Target, a tail protein from a candidate division Zixibacteria bacterium (possibly one domain of it): MASNTILIGGSPEKQEYTCSEAITPGMLCEPGATANTMKKHATAGGAAAAIVAFEDELQGNEITDAYSANNKGIFLHCKPGDRLYMLLANGENAAWGAKLESNGDGYLRVVDADTSAGTVIPGSIRFWNCGAAVDLSDSSGADPSTYRIYVEVM

Starting design, an 87-residue minibinder: GEYEDEGEKENEEWYAFLEENYPELYELVMQQYNLWEKYVVGGTLLDENGQDAADYMAQLRAIYAQYDAGMSDVAVQARQEFDEARQ

Predicted starting complex, target first:
């Protein structure tokens, strides 16, 4: 069942920031290089705070309407227990309870504890799949890059 | 508003469950909450200097290291238990 809003549960704090690049609601974000800016979280598997782009419904925009670079966007600062409707990277297969980390492009990916390094970077696990399993592993490059996943903040 | 009050009650019930049943996890959750309240609600997270954002992130990373080292599986289990108790 699809949601038309990013905020599913809990009480995150909404704040307004200038987008330093295009950002789609549901993307994982981090502070940009300039004060009061936001960008997509850029480091795959890297440490992240739970900052999530939120739709500007008051301007008539939906979760599919990206913010443009240099425009204002609305972002959620989330707490443990908050639930969001975020983006899952193409090719991922996330079972219920799967732990999620940054894909480096605003999307989430499944944390693989069996990586060749065998090590999860501290600070990287910020979300887990609290909804139905989402399997994009059989997706071709033709599938929409807008697949969404229900997550809870850790 | 009334909408925001419902979300706040959900978090309060979740945190109360953690305090009673998962005190180690609760302590880490509350450390995160307190930083969030201080820097996000009570401060200017991305001020002109960007210093508050850097301070917030550095302190969160310290908490996250403890969280990720053993508590991520516990958090999922705790939520499952909480949801079952509320059914």
């Amino acid at each position: 069942m699809a949601s038309n809003t990013i905020l599913i549960g809990g009480s995150p704090e909404k704040q307004e920031y200038t987008c330093s690049e295009a950002i789609t609601p549901g993307m994982l974000c981090e502070p940009g290089a300039t004060a009061n800016t936001m960008k997509k979280h850029a480091t795959a598997g890297g440490a992240a705070a739970a900052i999530v782009a939120f739709e500007d419904e008051l301007q008539g925009n939906e979760i599919t309407d990206a913010y443009s670079a240099n425009n204002k966007g609305i972002f959620l600062h989330c707490k443990p227990g908050d639930r969001l409707y975020m983006l899952l990277a193409n090719g991922e297969n996330a079972a219920w309870g799967a732990k999620l980390e940054s894909n480096g492009d605003g999307y989430l990916r499944v944390v693989d504890a069996d990586t060749s390094a065998g090590t999860v970077i501290p600070g990287s696990i910020r979300f887990w799949n609290c909804g139905a399993a989402v399997d994009l592993s059989d997706s071709s490059g033709a599938d929409p890059s807008t697949y969404r996943i229900y997550v809870e903040v850790m | 508003g009334e909408y925001e009050d419902e979300g706040e009650k959900e978090n309060e019930e979740w945190y109360a469950f953690l305090e009673e049943n998962y005190p180690e996890l609760y302590e880490l959750v509350m450390q995160q909450y307190n930083l969030w309240e201080k820097y996000v609600v009570g401060g200017t997270l991305l001020d002109e200097n960007g210093q508050d954002a850097a301070d917030y992130m550095a302190q969160l990373r310290a908490i996250y290291a403890q969280y990720d080292a053993g508590m991520s599986d516990v958090a999922v289990q705790a939520r499952q238990e909480f949801d079952e108790a509320r059914q």

The site spans strands and loops of the target. Binder helices 1 and 2 meet the target's His77–Asp82 stretch, the following loop lies near target Tyr17 and Pro31, and helix 3 faces target Ala47–Ala49 and Gly123. Helix 4 covers target Trp96 and Trp128, which are flanked by the charged Arg83, Lys99 and Glu152. All structures and binding changes described here are computed predictions, not experimental observations. Substitutions always refer to the binder, and the starting design is the first running best.

As a variant of the running best, Asn11Leu/Leu60Val/Arg61Met is predicted to bind the target about equally well. Leu11 cannot keep the asparagine's hydrogen bond to target Asp82 and instead rests against target Gly10 and Gly81. Met61 retains contact with target Ala47 and adds Ala48, while position 60 only grazes target Ala49 with either side chain. New nonpolar contact may offset the lost bond. The mutant is not kept.

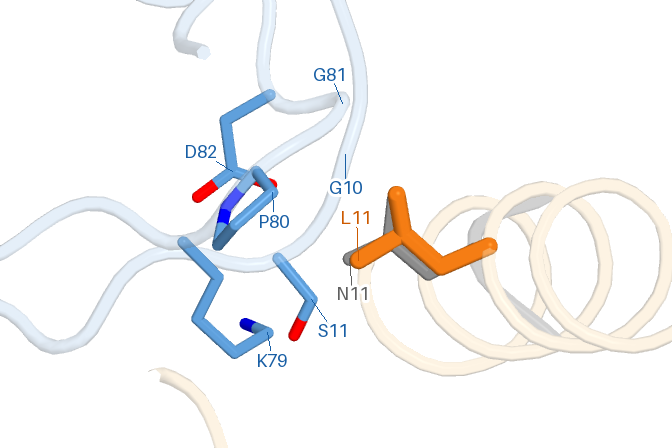
Asn11Leu near target Gly10, Gly81 and Asp82, with the old side chain in gray, the new one in orange and target residues in blue. Only one of the repeated predictions is pictured each time, with dashes for its possible hydrogen bonds; the description keeps to bonds found in a majority of the models.

Predicted binding to the target after Val29Leu/Val40Trp/Leu46Ile: reduced. Leu29 sits on target Pro80 as valine does. Trp40 still touches target Glu13 and His77, but its backbone hydrogen bond to target Gln15 is gone. Ile46 gives up the leucine's packing against target Tyr17, Pro31 and Asn36. Either loss could account for the decline.

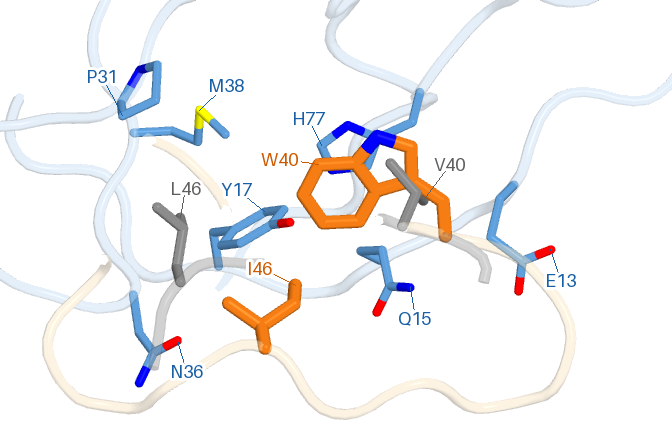
Val40Trp and Leu46Ile with target Glu13, Gln15, Tyr17, Pro31 and His77.

The Tyr64Arg mutant is built from the running best and is modelled as neither stronger nor weaker. The tyrosine in helix 3 packs against target Gly123 and Arg126. Arginine keeps the Gly123 contact and hydrogen-bonds to the backbone of target Ile125 and Met154, but brings its positive charge close to Arg126. These effects plausibly cancel, and Tyr64 stays.

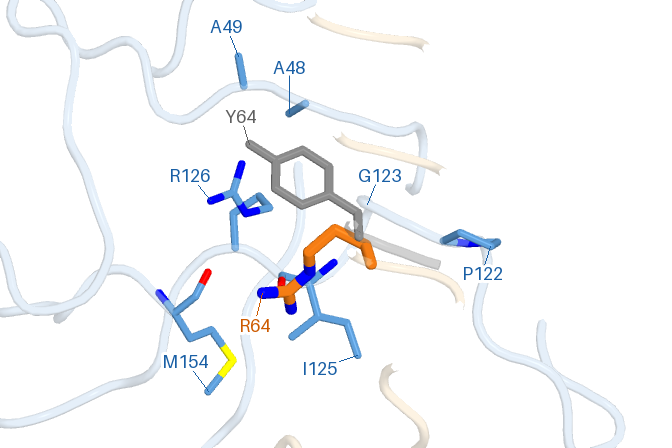
Tyr64Arg among target Gly123, Ile125, Arg126 and Met154.

Relative to the running best, Glu8Thr/Arg79Leu/Gln80Leu is a far weaker predicted binder. Position 8 hardly reaches target Ser11 in either form. In helix 4, Leu79 preserves packing on target Trp128 and Glu152 but cannot form the arginine's salt bridge to Glu152. Leu80 extends its contact from target Trp96 to Trp128, while binder Val76 loses Trp96. Added hydrophobic surface apparently fails to compensate for the ion pair, although no single substitution can be blamed.

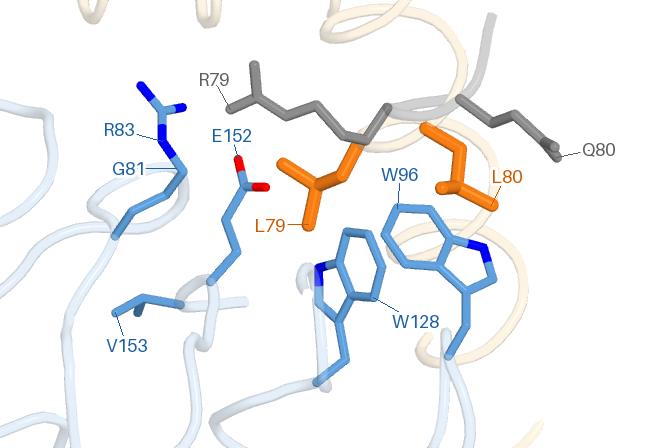
Arg79Leu and Gln80Leu beside target Trp96, Trp128 and Glu152.

Computed binding after Leu46Phe/Asp47Asn/Arg79Gln: greatly reduced. The mutant cannot be placed reliably on the target, so its contacts are unknown. It alters a loop leucine that packs on target Tyr17, Pro31 and Asn36, a peripheral aspartate, and the arginine paired with target Glu152. Disturbing two separate patches at once may be too costly.

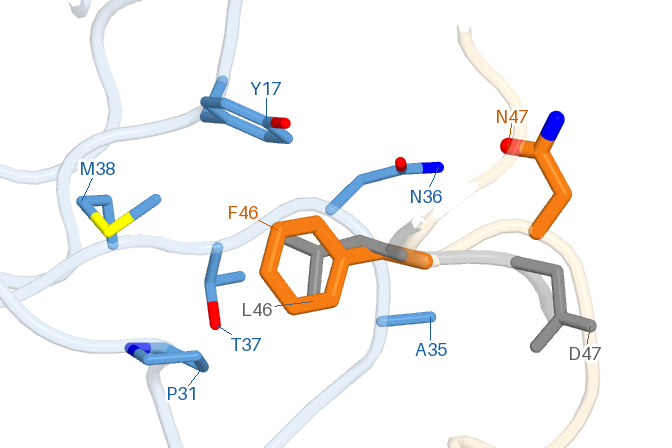
Leu46Phe and Asp47Asn near target Tyr17, Pro31, Ala35 and Asn36.

The Trp14Phe mutant, made from the running best, is the stronger predicted binder of the two. The tryptophan in helix 1 only brushes target Pro80, Gly81 and Glu152, whereas phenylalanine packs against Gly81. Glycine leaves the main chain exposed, and the smaller ring probably settles onto it more easily. This mutant becomes the running best.

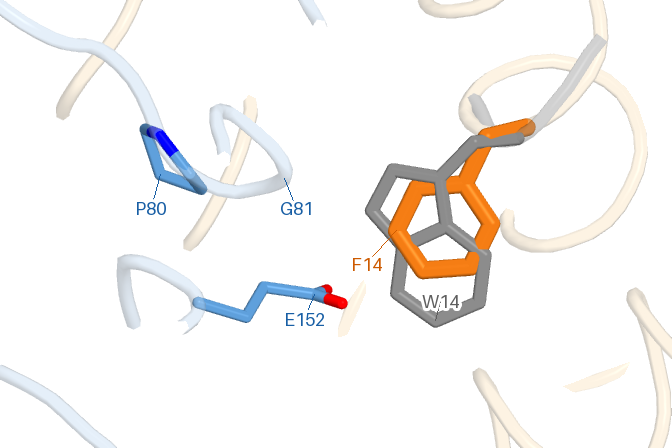
Trp14Phe beside target Pro80, Gly81 and Glu152.

As a variant of the new running best, Phe14Val/Glu48Lys/Arg79Met is expected to bind more weakly. Val14 makes no consistent contact, presumably being too short to reach target Gly81, and Lys48 remains at the margin near target Ala35. Met79 packs on target Trp128 and Glu152 but loses both the salt bridge and a hydrogen bond that Arg79 makes to the Gly81 backbone in the running best. The binder also shifts on the target, and its Tyr64 loses a hydrogen bond to the backbone of target Ala48.

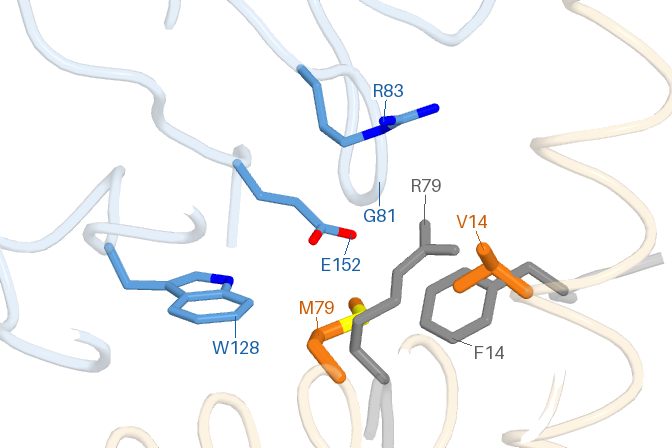
Arg79Met and Phe14Val with target Gly81, Arg83, Trp128 and Glu152.

Predicted binding after Leu45Phe: essentially unchanged. This loop leucine scarcely contacts target Tyr17 and His77, while phenylalanine packs against both and against target Pro31, Met38 and Ile51. The ring suits this largely nonpolar patch, but the bond from binder Tyr64 to target Ala48 disappears, perhaps offsetting the gain. The running best stands.

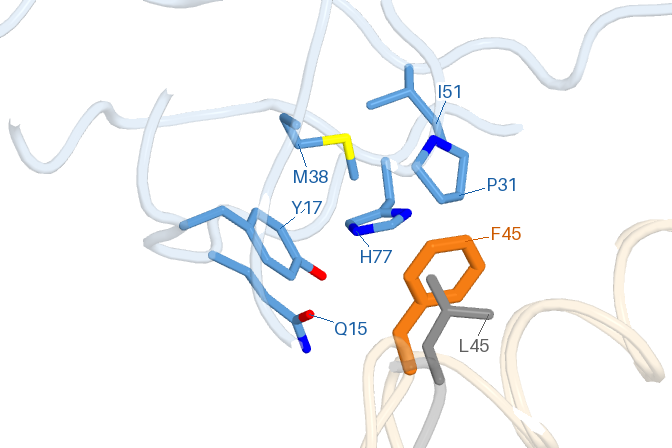
Leu45Phe against target Tyr17, Pro31, Met38, Ile51 and His77.

The Val40Tyr/Asp73Glu/Val76Glu mutant derives from the running best and is computed to be much the weaker binder. No dependable binding arrangement emerges. In the parent, Val40 lies against target Glu13 and His77, Asp73 pairs with target Lys99, and Val76 packs on target Trp96, Lys99 and Trp128. A carboxylate against two tryptophans is a plausible liability, as is a bulky ring at position 40, but neither is tested alone.

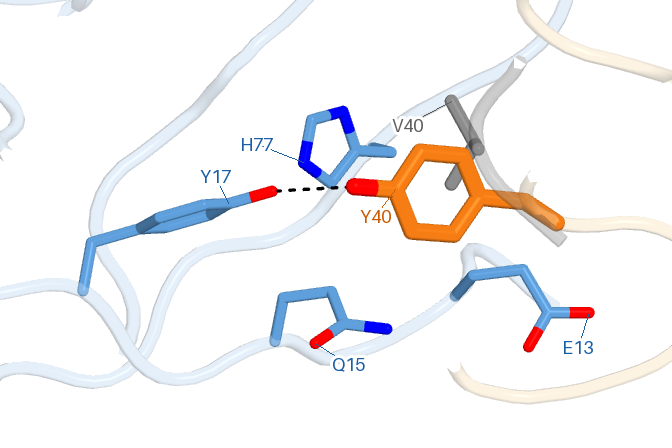
Val40Tyr near target Glu13, Gln15, Tyr17 and His77.

Against the running best, Leu60Arg/Tyr67Trp/Arg79Leu is predicted to bind far more weakly. Here too, the binder's placement is uncertain. A long, charged side chain replaces the leucine resting on target Ala49, a larger ring replaces a tyrosine that skims target Met154, and position 79 can no longer pair with target Glu152. Their separate contributions are unresolved.

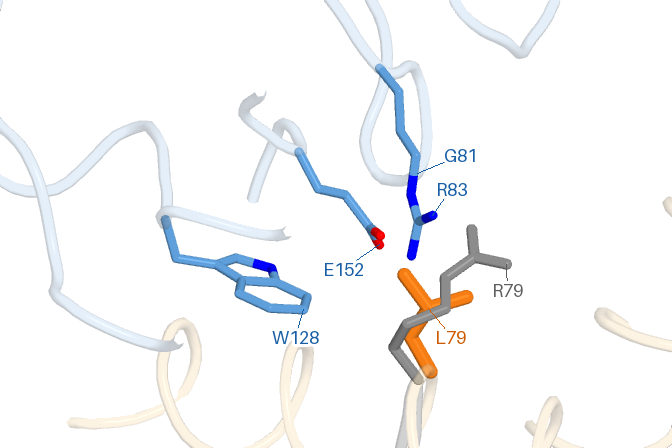
Arg79Leu, overlaid on the earlier design's pose, with target Gly81, Arg83, Trp128 and Glu152.

Modelled binding after Glu8Arg/Ala53Pro/Asp73Val: reduced. Arg8 stays peripheral, and Pro53 touches target Pro31 as alanine does, although proline can distort a helix. Val73 forfeits the salt bridge to target Lys99, a likely contributor to the decline. Binder Phe14 and Arg79 also lose their contacts with target Gly81.

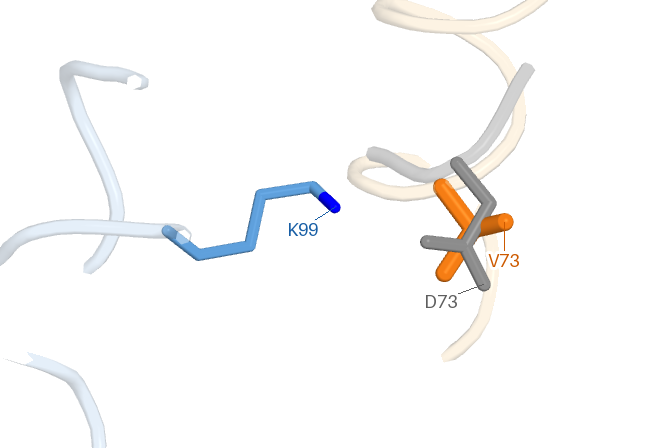
Asp73Val opposite target Lys99.

The Leu45Phe/Arg61Glu/Ser72Ala mutant is built from the running best and is predicted to be the stronger binder. Phe45 again spreads over target Tyr17, Pro31, Met38 and His77, and Glu61 keeps the arginine's contact with target Ala47. Ala72, less polar and more helix-favoring than serine, adds target Ile125 to its contacts with Lys99 and Met154. Binder Tyr64 now retains its bond to target Ala48, while gaining packing on target Ala49 and a backbone hydrogen bond with target Gly123. Because Leu45Phe alone is neutral, the gain probably needs one or both of the other substitutions. All three pass into the running best.

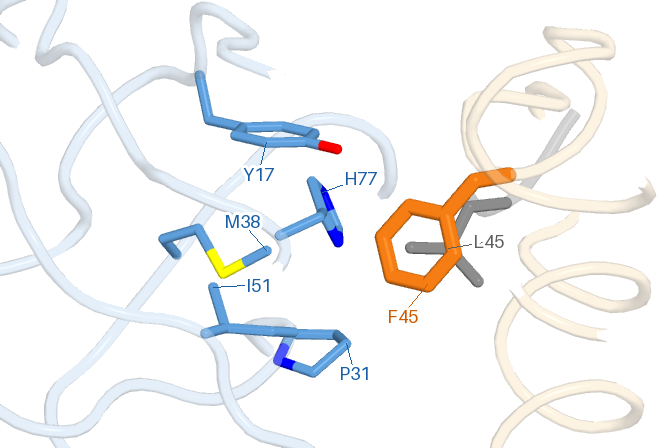
Leu45Phe with target Tyr17, Pro31, Met38 and His77.

As a variant of this running best, Leu60Val/Tyr64Arg/Arg79Met is a much weaker predicted binder. Val60 no longer holds target Ala49. Arg64 bonds to the backbone of target Met154, but abandons target Ala48 and Ala49 and sits near the like-charged target Arg126. Met79 loses the polar links to target Gly81 and Glu152, and binder Asp83 loses its salt bridge to target Arg83. The first two substitutions appear in earlier neutral mutants, which points toward position 79, though Leu60 and Tyr64 now have more contacts to lose.

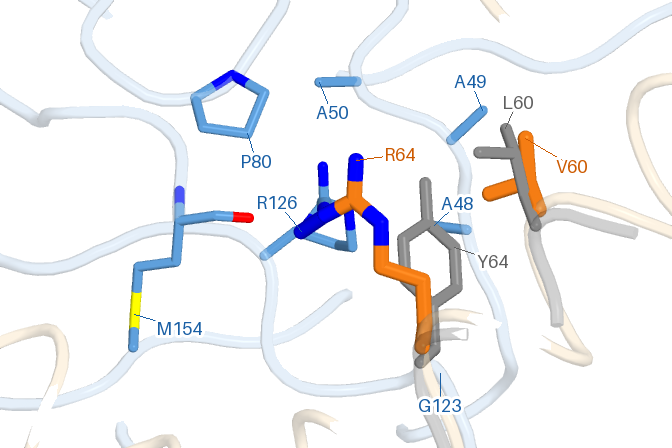
Tyr64Arg and Leu60Val near target Ala48, Ala49, Gly123, Arg126 and Met154.

Computed binding after Ala85Leu: about the same. Neither side chain at this position, near the end of helix 4, makes lasting contact with the target. Small packing gains by binder Phe45 and Leu46 bring no evident benefit, and Ala85 stays.

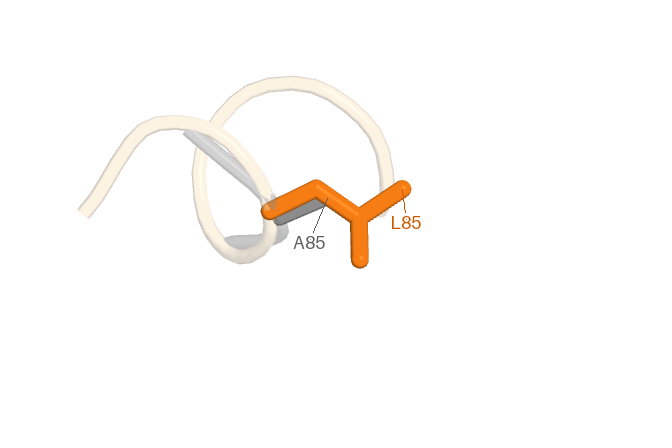
Ala85Leu, with no target residue near enough to be drawn.

The Arg79Gln mutant, made from the running best, is the weaker binder in the prediction. Glutamine still packs on target Trp128 and Glu152, but lacks the salt bridge to Glu152 and the hydrogen bond to the target Gly81 backbone. With no accompanying substitution, this result suggests that the arginine's polar interactions outweigh any repulsion from nearby target Arg83. Arg79 is retained.

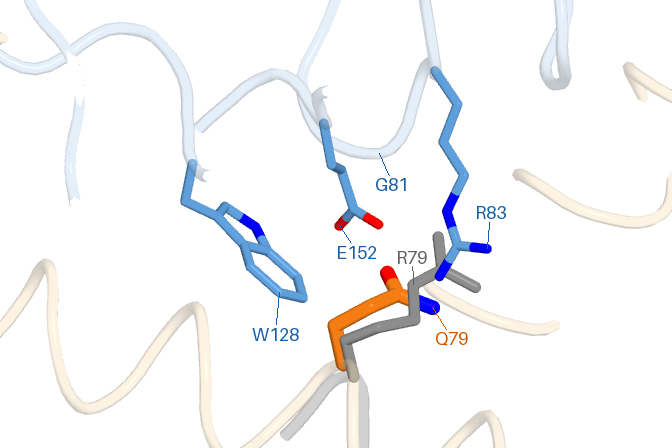
Arg79Gln among target Gly81, Arg83, Trp128 and Glu152.

The best design overall carries Trp14Phe, Leu45Phe, Arg61Glu and Ser72Ala. It has a confidently modelled interface and is predicted to bind better than the starting design.

Final design: GEYEDEGEKENEEFYAFLEENYPELYELVMQQYNLWEKYVVGGTFLDENGQDAADYMAQLEAIYAQYDAGMADVAVQARQEFDEARQ

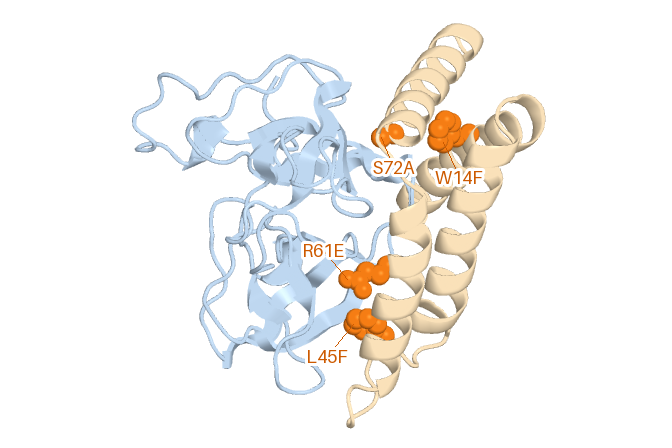
The whole final complex, with the target in pale blue, the binder in pale orange and side chains that differ from the start as orange spheres.

The predictions most clearly favor arginine at binder position 79, paired with target Glu152, and phenylalanine at 14, resting on target Gly81. Every mutant that replaces Arg79 is a weaker predicted binder. Evidence from combined substitutions also supports Asp73 opposite target Lys99, compact nonpolar residues at binder positions 40 and 76, and leucine at 46. Phe45, Glu61 and Ala72 are favored as a set. Binder Tyr64 links the target's Ala48 and Gly123 loops, while binder Tyr15, Val29, Gln32, Tyr33 and Trp36 hold the target's His77–Pro80 stretch, although only Val29 of those five is varied. The predictions argue against trading salt bridges for nonpolar contact and, less firmly, against large rings at position 40 or a negative charge at 76.